# Mutating a nanobody against alkaline shock protein 23

The target is alkaline shock protein 23 from Clostridia: MSENKIAGGQIEIADEVIGVIAVTSALEVEGVSGNVSKALTEFFGKKGQTRCVKVAKDENEVVLDMDIIVNFGTKVQTVAEEVQKKVKSAVETMTGLQVPVVNVCVSGIVKEKAVKVQEEE

The starting nanobody is: QLQLVESGGGLVQAGGSMRLSCAASGSVRYYDMGWHRQAPGKQRELVAAILFKKITYDDSVKGRFTISRDNTKNTVYLQMNSLKVEDTAVYYCARLSIRDNGPDYWGQGTQVTVSS

Co-folded model of the target and the binder:
């Protein structure tokens, strides 16, 4: 619904909000690297810098281009497809916009080390 | 497997105009599409890009070039006006990616030659 007529006003959802939903949802997919905290702060970053999500809207449609890093040993195609599904569902559910396309680029693979208990000493 | 085929290039006098077309074998409506050019001995460079209402131009072509698309024909256009000799290059249509290391798909290119 691109228009809300109840109070005669209109509702607009900022690209930044859509981007946050998309990144947060992608991070919930098993196999996506959790090393993306810097990427959340850069998804509308400086000119010429790589961004983890690009958002474009036209009326009630949204296209998302996402760059993810996956953990070594995962099925890369499967992870990318799950990101597409999860992100599409989350954005559509939370915003009411239609997401016909989620493009996913897997730009890296990392070997996550076992979580070490940090001891003071 | 997206295929991109450029057309419309050729020889034109400086100050002239030319329109390039990029026919896609599938829908390009939801994809970031761009025109690149490569002059002899130079690196390939982005000239213009379009996704929905978001349009980007290289500074060297702003005000002279216009990118557009016709989604019913799966075609992207580059209208080039006030052409200069330095616009001489092979022009490539591409589907862009978020990564900095290049587009996902390229066309074969079309030569544009601007004579003085």

Residues are numbered sequentially along each chain, not by an antibody scheme. Every structure and binding outcome described here is a computational prediction, and none is a measurement.

The nanobody sits mainly on the target's strands. In CDR1, Arg29 and Tyr30 meet target Glu61, Tyr31 rests on target Asn103, and Asp32 pairs with target Lys54 while lying near target Asp65. In CDR2, Leu51 and Phe52 cover target Ala56, and Lys53 and Lys54 form salt bridges to target Asp58 and Asp15, respectively. CDR3 contributes Ile98, Arg99 and Asp100. Each round mutates the template, meaning the best design so far, and is judged against it.

## Round 1: Y30T

Binder Tyr30 hydrogen-bonds to target Glu61 and lies against that residue, Val63, Pro100 and Val101. With threonine in its place, the design scores below the template, and the mutation is dropped. The variant cannot be placed reliably, so its contacts are unknown. Threonine keeps a hydroxyl but is probably too short to span this patch.

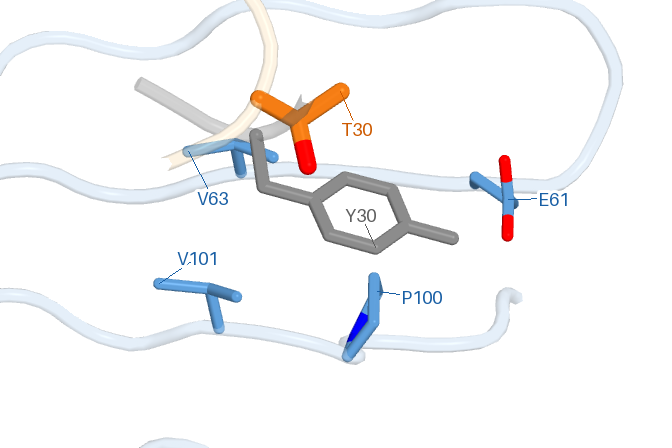
Y30T laid onto the template's pose, with the old side chain in gray, the new one in orange, and target Glu61, Val63, Pro100 and Val101 in blue. In every panel, a dashed line is a polar contact in that particular model; a bond that most other predictions lack is treated as absent in the text.

## Round 2: Y30L

Leucine now replaces Tyr30 over the same target valines and proline. Predicted binding is reduced, and tyrosine stays. No dependable pose emerges, but the result suggests that hydrophobicity alone cannot stand in for a flat ring tipped with a hydroxyl.

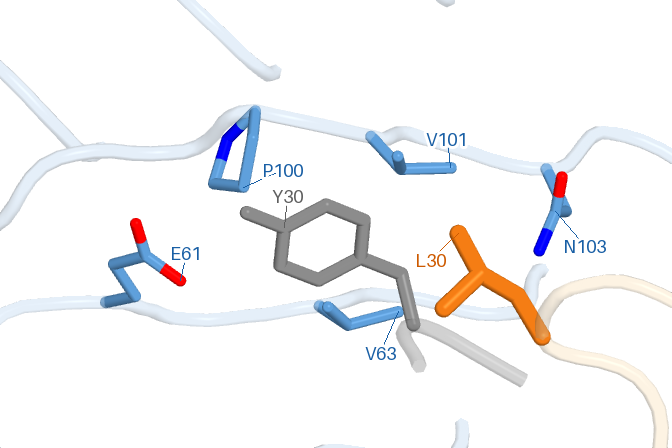
Y30L with target Glu61, Val63, Pro100, Val101 and Asn103.

## Round 3: Y30M

Methionine, longer and more flexible, takes the place of Tyr30 beside target Glu61. The variant is expected to be a weaker binder and is set aside. Its placement is uncertain. Methionine can adapt to a nonpolar surface, but lacking both the ring and a hydrogen-bond donor may count against it.

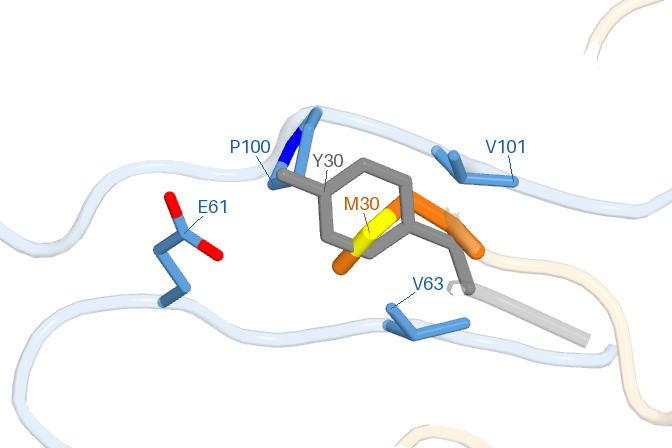
Y30M with target Glu61, Val63, Pro100 and Val101.

## Round 4: Y30K

This mutation exchanges Tyr30, the hydrogen-bond partner of target Glu61, for a positively charged lysine. It scores below the template, which remains the starting design. There is no trustworthy pose to inspect. Lysine could in principle pair with the glutamate, so the likely lesson is that the site prefers tyrosine's combination of shape and hydrogen bonding.

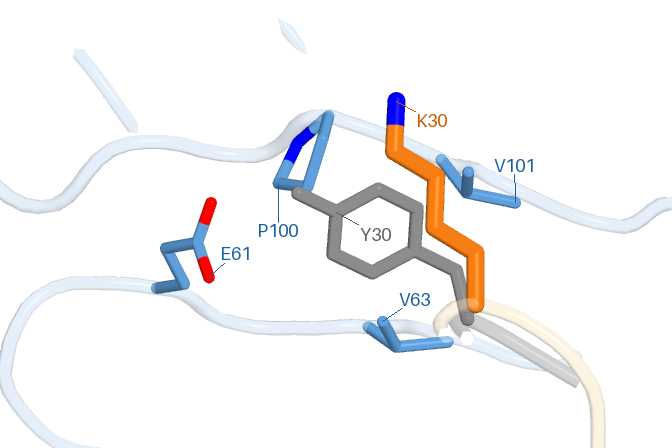
Y30K laid onto the template's pose, with target Glu61, Val63, Pro100 and Val101.

## Round 5: I98M and D104I

In CDR3, Ile98, which touches target Arg51, Cys52, Val53, Asp65 and Asp67, becomes methionine. Binder Asp104, which has no persistent partner, becomes isoleucine. Predicted binding is improved, and both mutations enter the template.

Met98 lies across target Lys54, Val63 and Asp65, with a backbone hydrogen bond to Asp65. Binder Ile104 makes no regular contact, and binder Asp32 is no longer close to the like charge of target Asp65. An unbranched side chain may settle better onto the strands, but the gain cannot be assigned to either mutation alone.

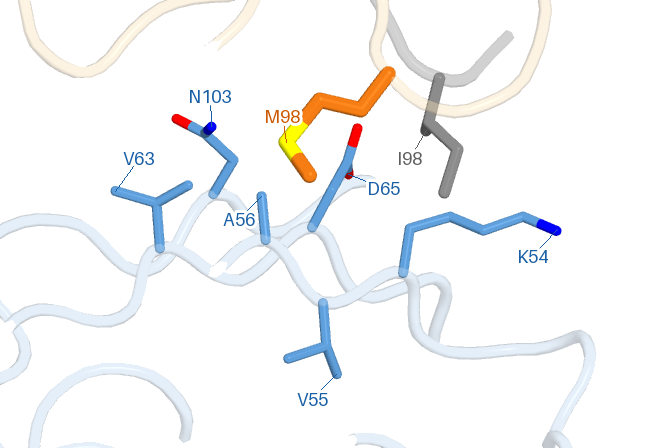
I98M with the old binder laid onto the new pose, showing target Lys54, Val55, Ala56, Val63, Asp65 and Asn103.

## Round 6: F52Q

Binder Phe52 covers target Ala56, Lys57, Asp58 and Val63, and here it becomes glutamine. The design scores far below the template and is discarded. It has no reliable pose. A polar amide is presumably a poor substitute for a ring that buries alanine and valine side chains.

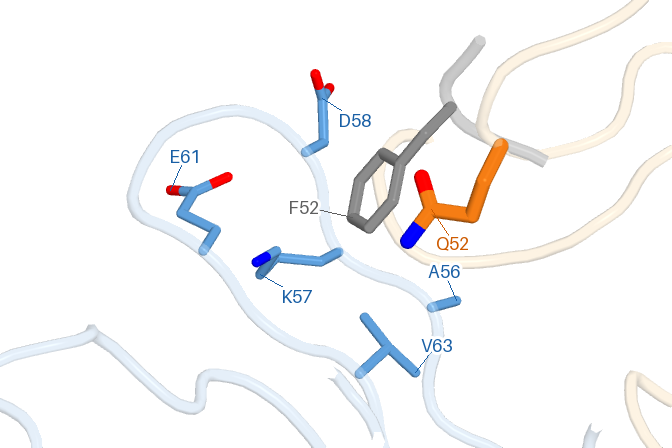
F52Q with target Ala56, Lys57, Asp58, Glu61 and Val63.

## Round 7: R99S

Serine replaces binder Arg99, which currently leans on target Asp67 and Cys105. Predicted binding is essentially unchanged, so the template keeps arginine.

The nanobody shifts, leaving Ser99 to graze target Ala39, Thr41 and Cys105. Binder Asp32 and Leu46 pick up target Phe43 and Phe44, respectively, but Asp32 again nears target Asp65, and binder Met98 loses target Lys54. These gains and losses may cancel.

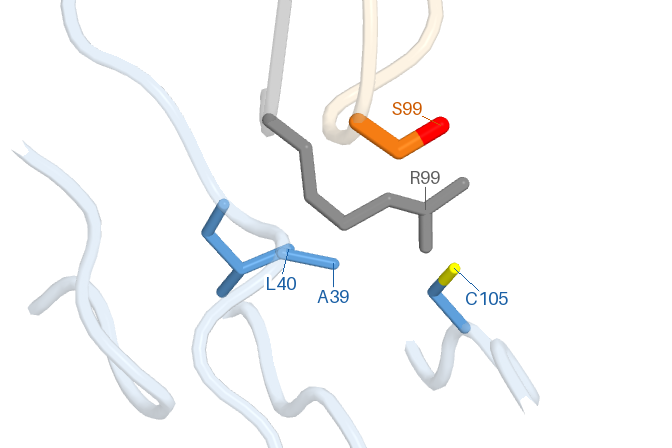
R99S with the old binder laid onto the new pose, showing target Ala39, Leu40 and Cys105.

## Round 8: D100S

Binder Asp100, hydrogen-bonded to target Thr50 in the starting design, has no lasting contact in the current template. Changing it to serine gives a design expected to be a stronger binder, and this becomes the template.

Ser100 has no regular partner either, but neighbouring Arg99 now rests against target Lys54 and Asp65. The effect looks indirect: removing an adjacent negative charge may free the arginine to approach the target's aspartates.

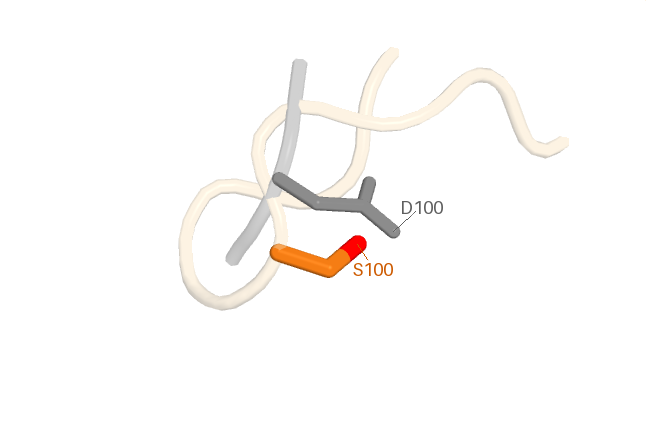
D100S, with no target residue close enough to be drawn.

## Round 9: R29L

Binder Arg29 forms a salt bridge with target Glu61. When leucine replaces it, predicted binding is sharply reduced, and the mutation is not kept.

Leu29 finds no stable contact and the pose moves, separating binder Leu51 from target Val63 and binder Arg99 from target Cys105. This round alone cannot tell whether the cause is the missing salt bridge or a hydrophobic group in a polar setting.

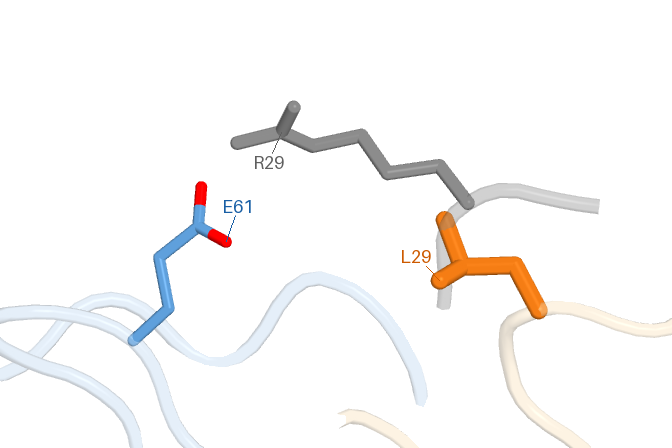
R29L with target Glu61.

## Round 10: Y30Q and L51I

Glutamine replaces binder Tyr30 on the patch around target Glu61, while isoleucine replaces binder Leu51, which touches target Ala56 and Val63. The pair scores far below the template, and neither is retained. No credible pose results. Earlier rounds make the loss of tyrosine a suspect, but the altered branching at position 51 could also contribute.

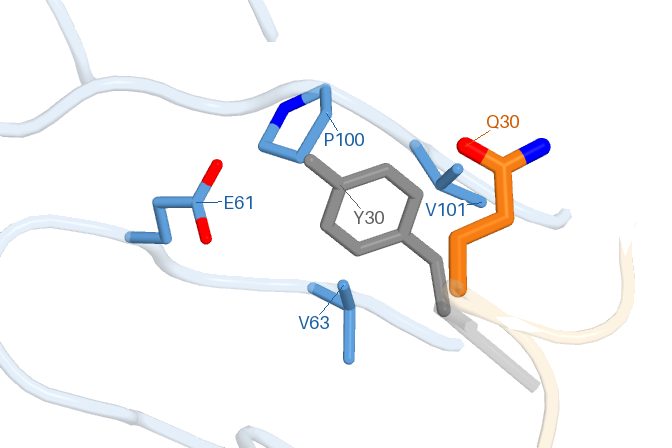
Y30Q laid onto the template's pose, with target Glu61, Val63, Pro100 and Val101.

## Round 11: S97K

Binder Ser97, which only brushes target Asp65, becomes lysine. The variant scores about level with the template, and serine stays.

Lys97 forms salt bridges with target Asp65 and Asp67, while binder Arg99 gives up its packing and salt bridge with Asp65 and its contact with target Cys105. The two basic side chains seem to compete for one acidic patch, which would explain why new salt bridges bring no net gain.

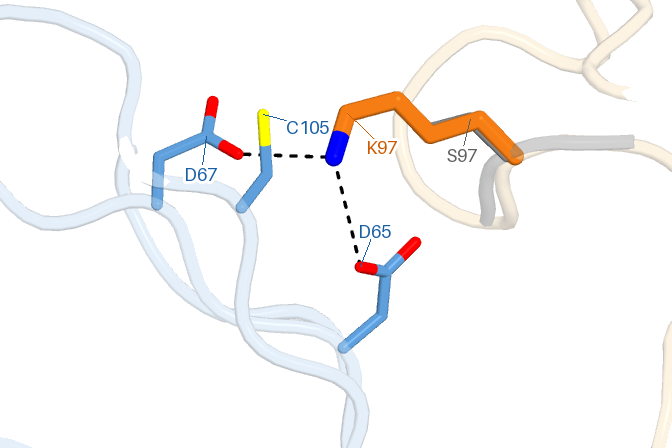
S97K with target Asp65, Asp67 and Cys105.

## Round 12: Y31L

Leucine is substituted for binder Tyr31, which by now rests on target Val101. The result is expected to be a much weaker binder and is dropped. Its position on the target is unresolved. Such a modest contact does not explain so large a loss, though the ring may also help shape CDR1.

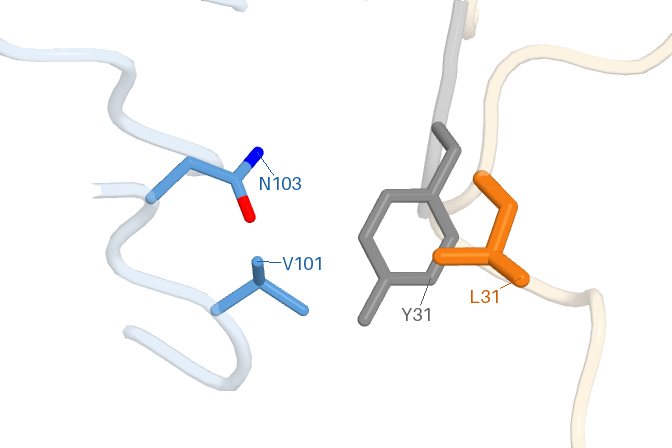
Y31L with target Val101 and Asn103.

## Round 13: S97D

Binder Ser97, at the edge of target Asp65, changes to aspartate. Predicted binding is reduced, leaving the template as it is. Asp97 puts its carboxylate near that of Asp65, and repulsion probably outweighs a new salt bridge between binder Arg29 and target Asp58.

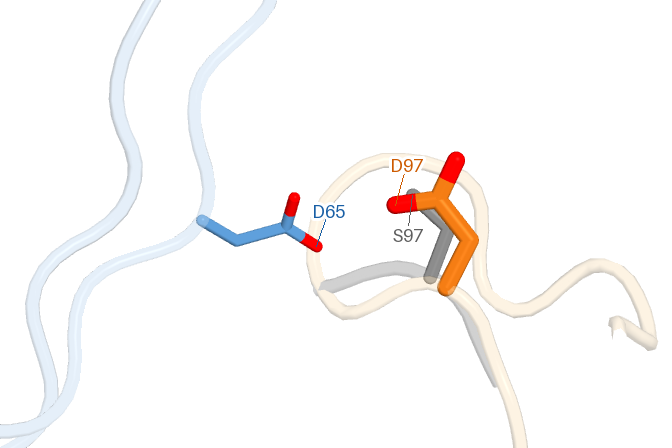
S97D with target Asp65.

## Round 14: K53V

Binder Lys53 pairs with target Asp58. With valine there, the design scores far below the template, so lysine is retained. The complex cannot be modelled with confidence, but a short, uncharged side chain cannot make that salt bridge, which may help anchor CDR2.

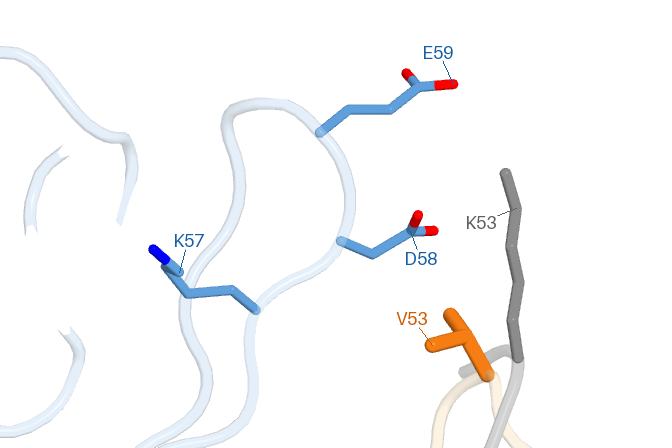
K53V with target Lys57, Asp58 and Glu59.

## Round 15: D32K

Binder Asp32 no longer holds its initial salt bridge to target Lys54, or any other consistent contact. Lysine reverses its charge. Predicted binding is greatly improved, and the mutation joins the template.

Lys32 also lacks a regular partner, and binder Arg99 loses target Cys105, so the contacts do not explain the gain. One possibility is a better longer-range electrostatic match to a surface bearing Asp65 and Asp67.

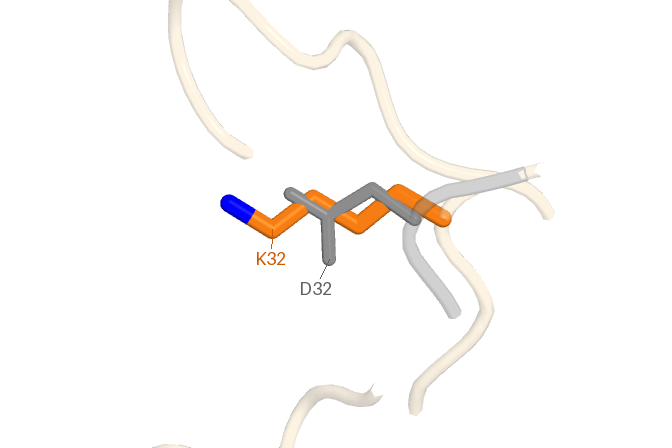
D32K, with no target residue near enough to be shown.

## Round 16: R29Q

Glutamine replaces binder Arg29, the salt-bridge partner of target Glu61. Predicted binding is about the same, and the template keeps arginine.

Gln29 makes no lasting contact, so the salt bridge appears dispensable. The loss with R29L may therefore reflect leucine's hydrophobicity or shape, although that round uses a template without D32K.

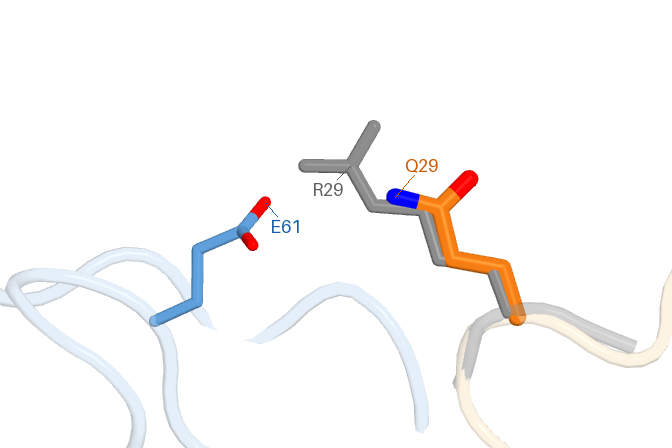
R29Q with target Glu61.

## The resulting design

The best design overall carries D32K, I98M, D100S and D104I: QLQLVESGGGLVQAGGSMRLSCAASGSVRYYKMGWHRQAPGKQRELVAAILFKKITYDDSVKGRFTISRDNTKNTVYLQMNSLKVEDTAVYYCARLSMRSNGPIYWGQGTQVTVSS

It scores far above the starting design, and its interface is predicted with moderate confidence.

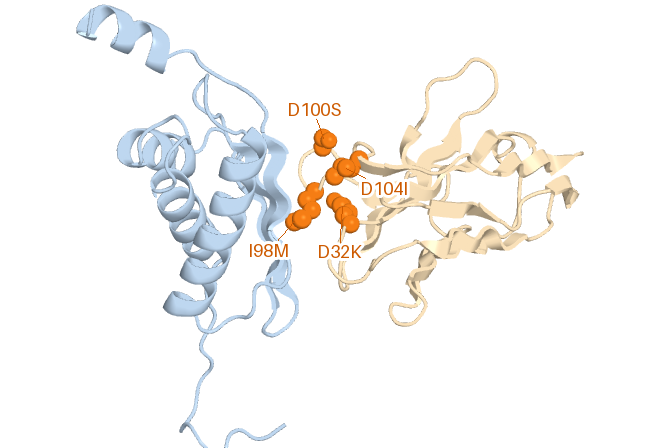
The whole final complex, with the target in pale blue, the binder in pale orange, and the side chains changed by D32K, I98M, D100S and D104I as orange spheres.

## What this target wants from a binder

The predictions favor aromatic and nonpolar cover for target Ala56, Val63, Pro100 and Val101. Binder Tyr30, Tyr31 and Phe52 supply the rings, with Tyr30 also hydrogen-bonding to target Glu61. Binder Leu51 and Met98 complete the packing, although neither position is tested alone.

Around that core, the predictions favor basic or neutral polar side chains. Binder Lys53 pairs with target Asp58, and binder Arg99 with target Asp67, though serine is tolerated at 99 in an earlier template. Binder position 29 accepts arginine or glutamine, and position 97 serine or lysine.

The changes to avoid in the binder are non-aromatic replacements for the rings, leucine at 29, valine at 53, and aspartate at 32, 97 or 100. The predicted gains from Lys32 and Ser100 suggest that charge matters near this acidic surface even where a side chain makes no steady contact.